A binder for this site on DksA, a bacterial transcription factor that binds RNA polymerase, faces a chemically mixed surface. Exposed hydrophobic side chains lie among many charged ones, mostly on helices, and covering the former risks depriving the latter of water without giving them a partner. All structures and binding effects described here come from computational prediction, and none has been measured.

The target sequence is: MNVKQKQHFQDILESWRYQLQIEQDRTADKIQKNVSHFPDESDRATHEEEFTLELRTRERERKLLSKIKESVEDLKADDYGYCASCGIEIGIRRLEARPTATRCIDCKTIEEIHERQQYG

The starting binder, an 80-residue miniprotein, is: QQLSEEDKRFFHLLFKFALNRLRKMFRFYEDDHGHDHESADEAVEKFAQAFNEAYQNNDDLDEEEIEDMLEKIILSILSQ

Predicted structure:
């Protein structure tokens, strides 16, 4: 991966990280207000439903943000774009489709099959 | 289809970033002057349509499932 390609993916990942951090900060503010300022029980019940929905969305954002941070660290360490399992290059096309990819398609497929077999 | 406001916000964010990546990959401004504006617009339309269909047909997706869906759609477009 050349310098232009590394910068391209760094720009994508940093922009994404920034937007997700804004969303996490917005959700944290809603949670803080929800706990602090509800004078009656009916309002609390309604806000608890909204709070549960916010937590679910926050979890998805947090997981994605964690993957983005890992990919940014890989870029800094010059490890980005190599499969963590077998060491081959993941490929630019796949990284464009999934900038957070840490495994090649074959190793990811094997991992998914292994996970399903754990329920057998 | 009705979606929660939080689900719409998350998908909108992912849609926007995927759309920007597609536009950059086609690189209309530097290497393909004068012939592929329709190709890029077509790719964007195909992505938006496939994303909306996948979103409407799938409820309660976790983060990994959404990324898997986005990856498959983008790779399908790139193979054309």
């Amino acid at each position: 991966m050349n310098v232009k390609q590394k910068q391209h993916f760094q720009d994508i990942l940093e922009s994404w990280r920034y937007q997700l951090q804004i969303e996490q900060d917005r959700t944290a503010d809603k949670i803080q207000k929800n706990v602090s300022h509800f004078p009656d029980e009916s309002d609390r019940a309604t806000h608890e439903e909204e709070f549960t929905l916010e937590l679910r969305t926050r979890e998805r954002e947090r997981k994605l943000l964690s993957k983005i941070k890992e990919s940014v660290e890989d870029l800094k360490a010059d490890d980005y774009g190599y499969c963590a399992s077998c060491g081959i290059e993941i490929g630019i096309r796949r990284l464009e489709a999934r900038p957070t990819a840490t495994r090649c398609i074959d190793c990811k497929t094997i991992e998914e099959i292994h996970e399903r077999q754990q329920y057998g | 289809q009705q979606l929660s406001e939080e689900d719409k916000r998350f998908f909108h964010l992912l849609f926007k970033f995927a759309l920007n990546r597609l536009r950059k990959m086609f690189r209309f401004y530097e290497d393909d002057h004068g012939h592929d504006h329709e190709s890029a617009d077509e790719a964007v339309e195909k992505f938006a349509q496939a994303f909306n269909e996948a979103y409407q047909n799938n409820d309660d997706l976790d983060e990994e499932e959404i990324e898997d869906m986005l990856e498959k759609i983008i790779l399908s477009i790139l193979s054309q």

In the starting model, helix 1 of the binder lays F10, L13 and F17 along a target surface that includes W16, L20 and R60. Binder helix 3 presents E63, E64, E67, D68 and E71 to the target's basic K67, R94, R98 and K108. All substitutions are in the binder, and each round is compared with the incumbent, the best design up to that point.

Round 1 makes F10D, and predicted binding is essentially unchanged. The phenylalanine in helix 1 rests against target R60 and E61, whereas the aspartate gives up both and sits near the like-charged target E54. Binder D7 also loses its salt bridge to target R60. A new contact between binder Y29 and target E96 may compensate. The starting design remains the incumbent.

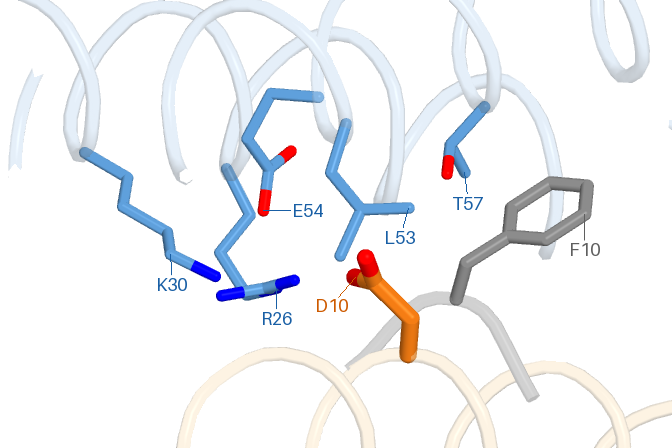
F10D near target E54 and T57, with the old binder laid onto the new pose, the old side chain gray, the new one orange and target residues blue. In every panel, a dashed line is a polar contact in that particular model; the text counts only contacts that most of the models share.

Round 2 combines E67D and D68E in helix 3, a pair the calculation disfavors. In the incumbent, binder E67 forms salt bridges with target K67 and R98 and a hydrogen bond with T100, while binder D68 pairs with target R98 and K108. The exchange preserves charge but alters reach, which may matter. The variant cannot be placed reliably on the target, so its contacts offer no explanation, and it is dropped.

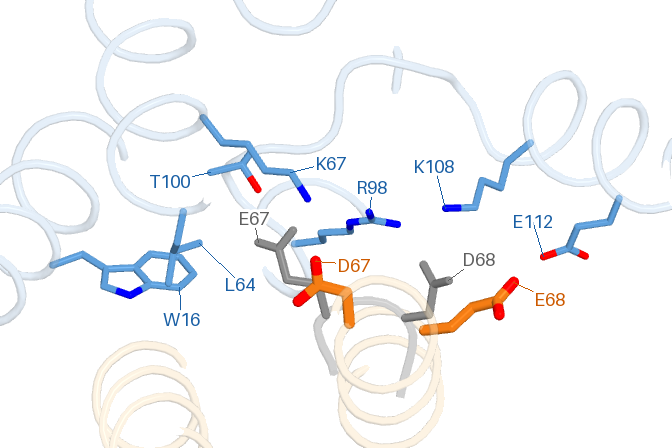
E67D and D68E with target K67, R98, T100 and K108.

In round 3, R21L is predicted to stabilize the complex. The arginine in helix 1 touches target I12 and P99; leucine retains both and adds W16, E96 and A97. This largely nonpolar niche probably suits a hydrocarbon side chain better than a charge that needs solvation. Nearby, binder F17 gains target L64, and binder N20 forms a hydrogen bond with target W16. R21L is carried forward.

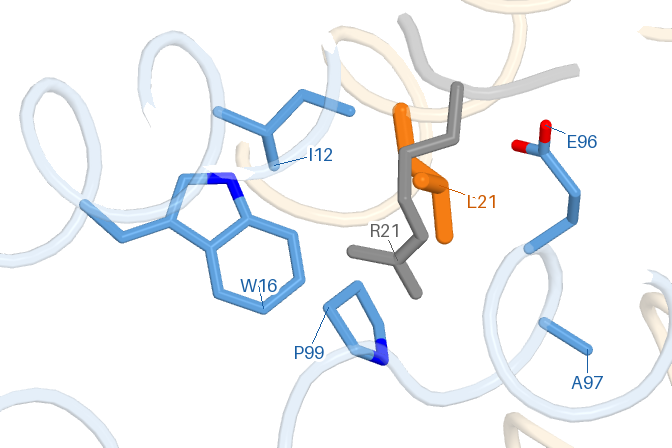
R21L among target I12, W16, E96, A97 and P99.

Round 4 pairs F10D with N20W, and predicted binding is sharply reduced. Binder position 10 trades its contacts with target E61 and L64 for a hydrogen bond to T57 and a salt bridge to R60, while binder D7 loses its own bridge to that arginine. The tryptophan lies against target S15, without the asparagine's hydrogen bond to W16. Since F10D was neutral earlier, N20W is suspect, but the background has changed and the blame cannot be assigned. Neither is kept.

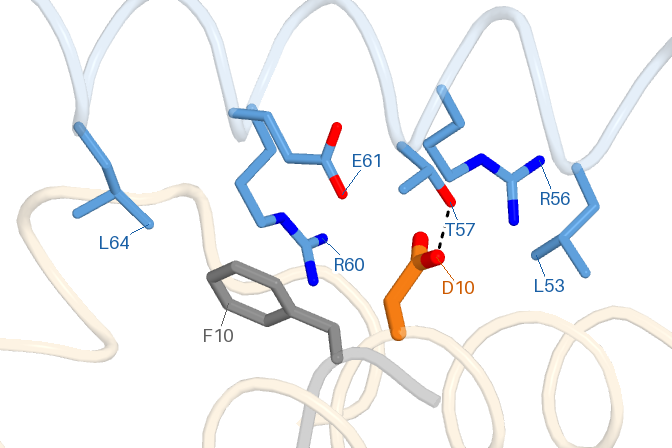
F10D with target T57, R60, E61 and L64.

Round 5 introduces I66L and I74G in helix 3; the calculation strongly disfavors them. Binder I66 only grazes target R60, while I74 covers target A97. Glycine removes that side chain and tends to weaken helices, a plausible cause, but the substitutions are not separated and the variant's placement is too uncertain to interpret. The incumbent stands.

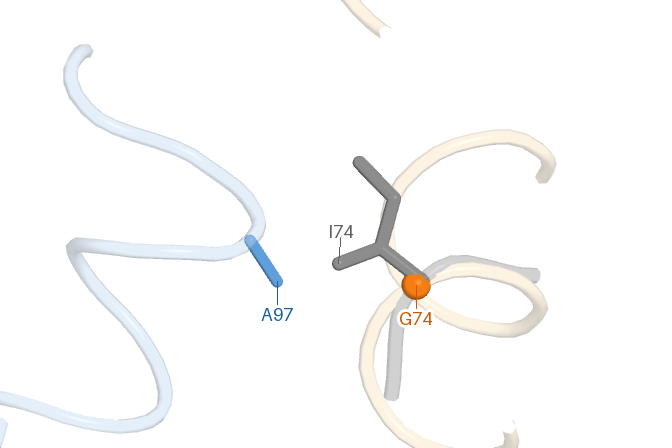
I74G beside target A97.

In round 6, N20W together with Y29N is predicted to destabilize the complex. The tryptophan meets target I12 and S15, again at the expense of the hydrogen bond to W16. Binder Y29 lies against target E96 and hydrogen-bonds to it, whereas the shorter asparagine finds no lasting partner. Either loss could be responsible, and both substitutions are discarded.

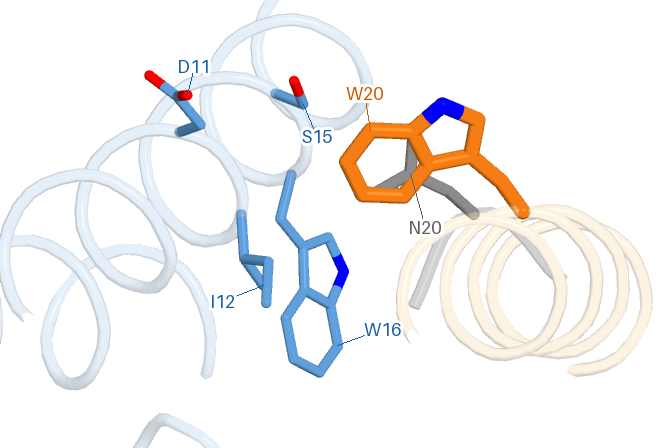
N20W with target I12, S15 and W16.

Round 7 makes F17V alone, and predicted binding is greatly reduced. The phenylalanine spans target W16, Q19, L20 and L64, but valine reaches only W16 and Q19. Binder F10 also loses target L64, and the hydrogen bond from binder N20 disappears. A short, β-branched side chain appears unable to fill this hydrophobic patch, and it is less suited to a helix. F17 stays.

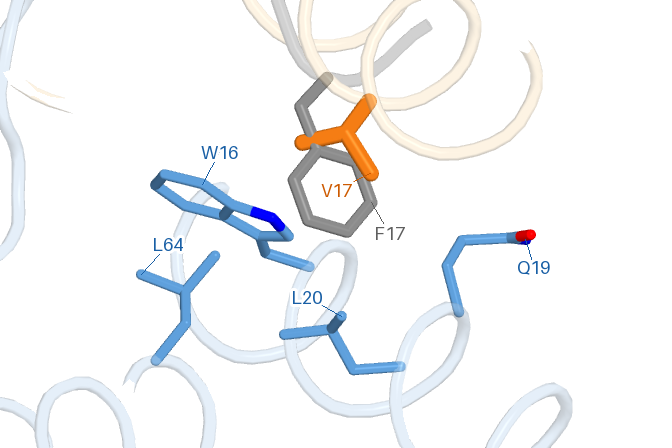
F17V with target W16, Q19, L20 and L64.

Round 8 brings M25I and F26Y, which the calculation favors. Isoleucine touches target E96 just as methionine does, and neither aromatic residue at binder position 26 has a persistent target contact. Elsewhere, binder E6 gains contact with target R60, while binder R9 loses both a salt bridge to target E23 and an unfavorable approach to R26. The contacts do not clearly explain the gain. Both substitutions enter the incumbent.

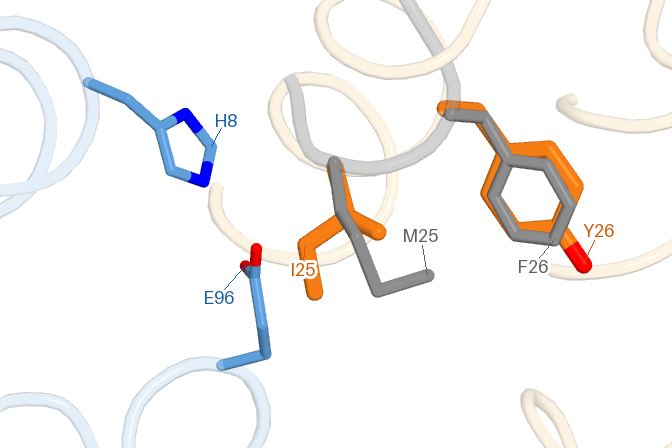
M25I and F26Y with target H8 and E96.

With F17M and E67N in round 9, predicted binding is about the same. Methionine keeps target W16, L20 and L64, gives up Q19 and makes a backbone hydrogen bond to W16, suggesting that a long, flexible hydrophobe can stand in for the ring. Asparagine forfeits the salt bridges of binder E67 to target K67 and R98. That charge thus seems dispensable here, unless the methionine offsets its loss. The incumbent is retained.

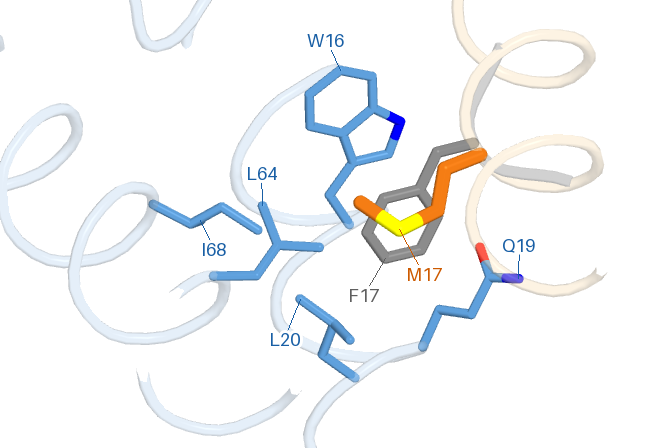
F17M with target W16, Q19, L20 and L64.

Round 10 combines F28M and L75V, and predicted binding is reduced. Binder F28 covers target K4, Q5 and H8, of which methionine keeps only H8. In helix 3, L75 lies against target R93 and A97, whereas valine just brushes A97. Both substitutions shrink the covered surface at the edge of the interface, a likely cost whose division between them is unknown. Neither is adopted.

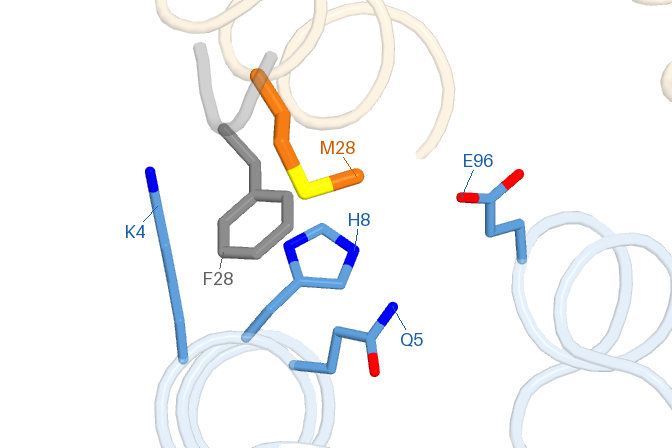
F28M with target K4, Q5 and H8.

In round 11, L13G and N20T are together predicted to stabilize the complex. Binder L13 contacts target L20 and E61, and N20 hydrogen-bonds to target W16; the glycine and threonine only skim target Q19 and S15, respectively. Local contacts therefore do not account for the result. Smaller side chains may let helix 1 settle differently, since binder E6 moves from target R56 and R60 toward E54, and binder D7 gains a hydrogen bond to target T57. The pair is carried forward.

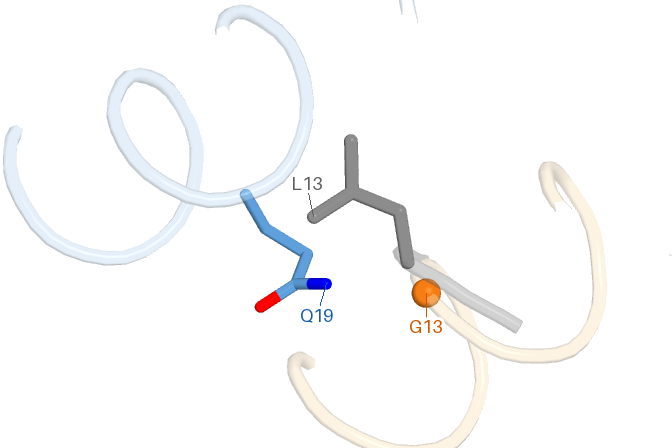
L13G near target Q19, with the old binder laid onto the new pose.

Round 12, R9D with L21V, is disfavored by the calculation. Binder R9 lies near the like-charged target R26 and K30, and aspartate replaces that repulsion with a salt bridge to R26. Valine touches target I12, as leucine does in this incumbent. Binder L14, however, loses target W16, and binder E6 loses target T57. These indirect losses may outweigh the new ion pair, and the variant is set aside.

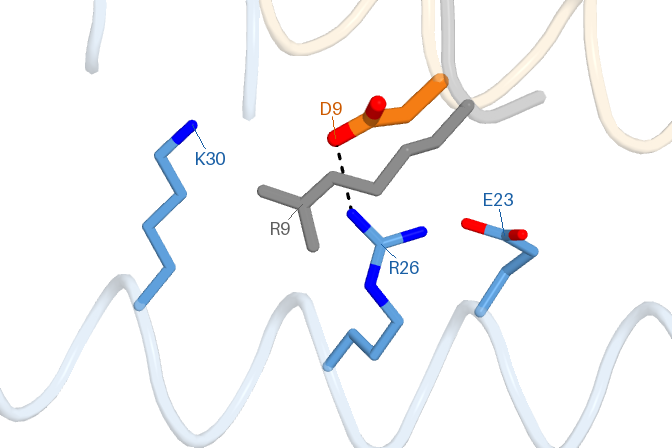
R9D with target E23, R26 and K30.

Round 13 makes F17L and E64D, with reduced predicted binding. Binder F17 now lies against target I12, S15 and W16; leucine instead meets W16, Q19 and L20, with a backbone hydrogen bond to W16. Binder E64 bridges to target K67, R98 and K108, but the shorter aspartate keeps only the K67 bridge and a backbone hydrogen bond with R98. The lost ring or the lost reach could each contribute. The incumbent is unchanged.

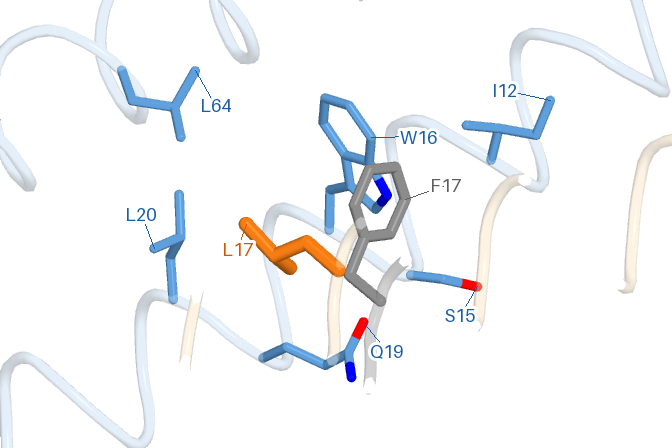
F17L with target I12, S15, W16, Q19 and L20.

Round 14 introduces E6A and K24H, and predicted binding is improved. Binder E6 hydrogen-bonds to target T27 and touches K30 and T57, but also crowds the like-charged E54. Alanine rests against E54 without that repulsion, and binder R9 gains a salt bridge to it. Histidine preserves the lysine's contacts with target D11 and I12 and adds hydrogen bonds to target H8, including its backbone. Either change could supply the gain, and both are kept.

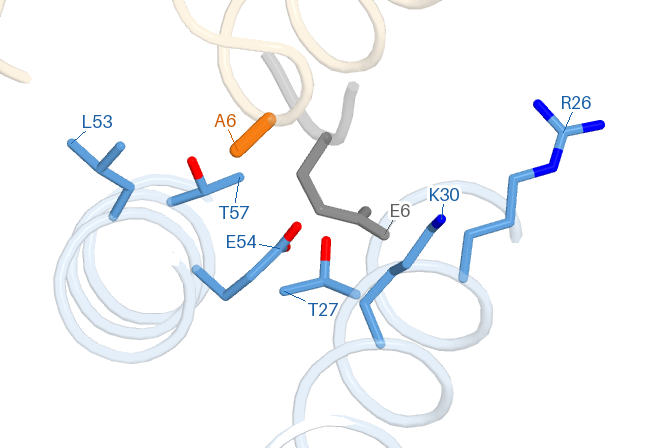
E6A with target T27, K30, E54 and T57.

In round 15, G13F with F17L is predicted to destabilize the complex. The new phenylalanine at binder position 13 covers target Q19, L20 and E23, far more than glycine does. Leucine at position 17 keeps target W16 and Q19 but loses S15. Meanwhile binder F10 loses target L64 and binder L14 loses target W16, so the added bulk may displace neighboring contacts, although F17L could also be responsible. The pair is not retained.

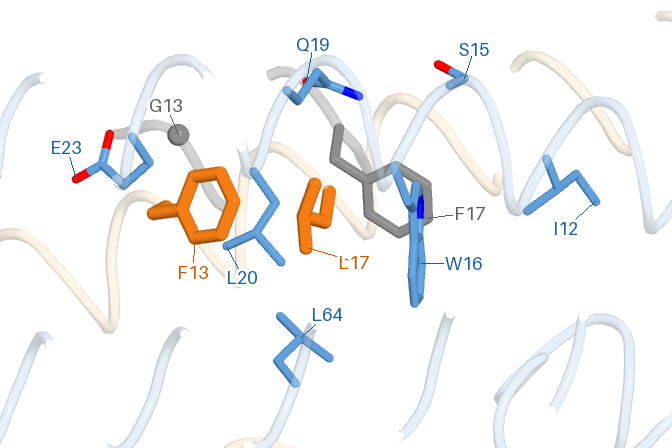
G13F and F17L with target S15, W16, Q19, L20 and E23.

Round 16 pairs L14F with D60H, and the calculation disfavors the result. Phenylalanine keeps the leucine's contact with target W16 and adds L64, but binder F10 loses L64 and binder F17 loses target S15 and Q19, which suggests crowding. In the binder loop, histidine abandons the salt bridge from D60 to target R56 and finds no stable replacement. Both substitutions are rejected.

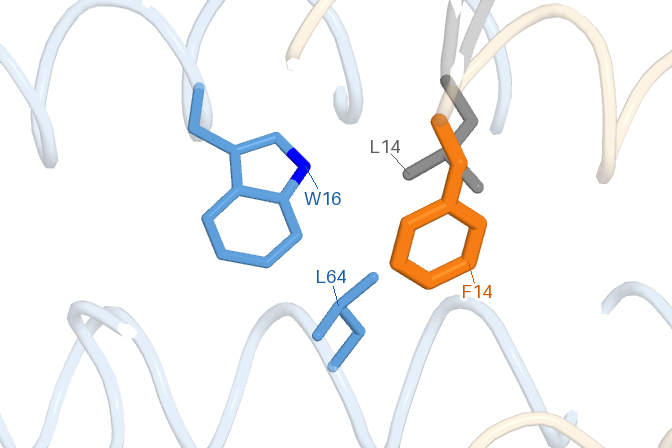
L14F with target W16 and L64.

The best design overall is the one from round 14, carrying E6A, L13G, N20T, R21L, K24H, M25I and F26Y. Its interface is modelled with confidence, and its predicted binding is greatly improved over the start.

Its sequence is: QQLSEADKRFFHGLFKFALTLLRHIYRFYEDDHGHDHESADEAVEKFAQAFNEAYQNNDDLDEEEIEDMLEKIILSILSQ

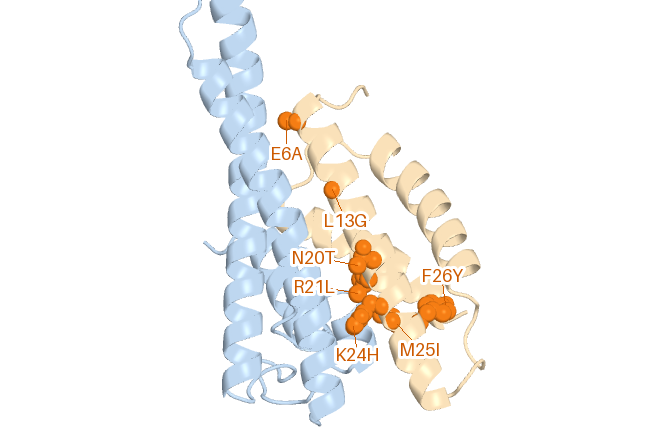
The final complex, with the target pale blue, the binder pale orange and side chains that differ from the start shown as orange spheres.

The predictions favor a binder that covers the target's I12, W16 and L64 with hydrophobic side chains from helix 1. The clearest evidence, from single substitutions, is for leucine over arginine at binder position 21 and for phenylalanine over valine at 17, where methionine also appears tolerable. F10 and L14 complete this face, although F10 proves replaceable in the starting design.

The remaining preferences rest on paired substitutions and are less certain. They point to small residues at binder positions 13 and 20, an uncharged one at 6 beside target E54, and histidine at 24 to hydrogen-bond with target H8. The best design also keeps F28 against target K4 and H8, I25 and Y29 against target E96, and I74 and L75 over target A97. Acidic binder residues meet the target's basic ones: D7 and D60 face R60 and R56, and the helix 3 cluster faces K67, R94, R98 and K108, though the charge at binder position 67 may be expendable. The calculation disfavors variants that add aromatic bulk at 13, 14 or 20, trim the hydrophobes at 74 or 75, or swap glutamate and aspartate in helix 3, and an added salt bridge does not by itself ensure better predicted binding.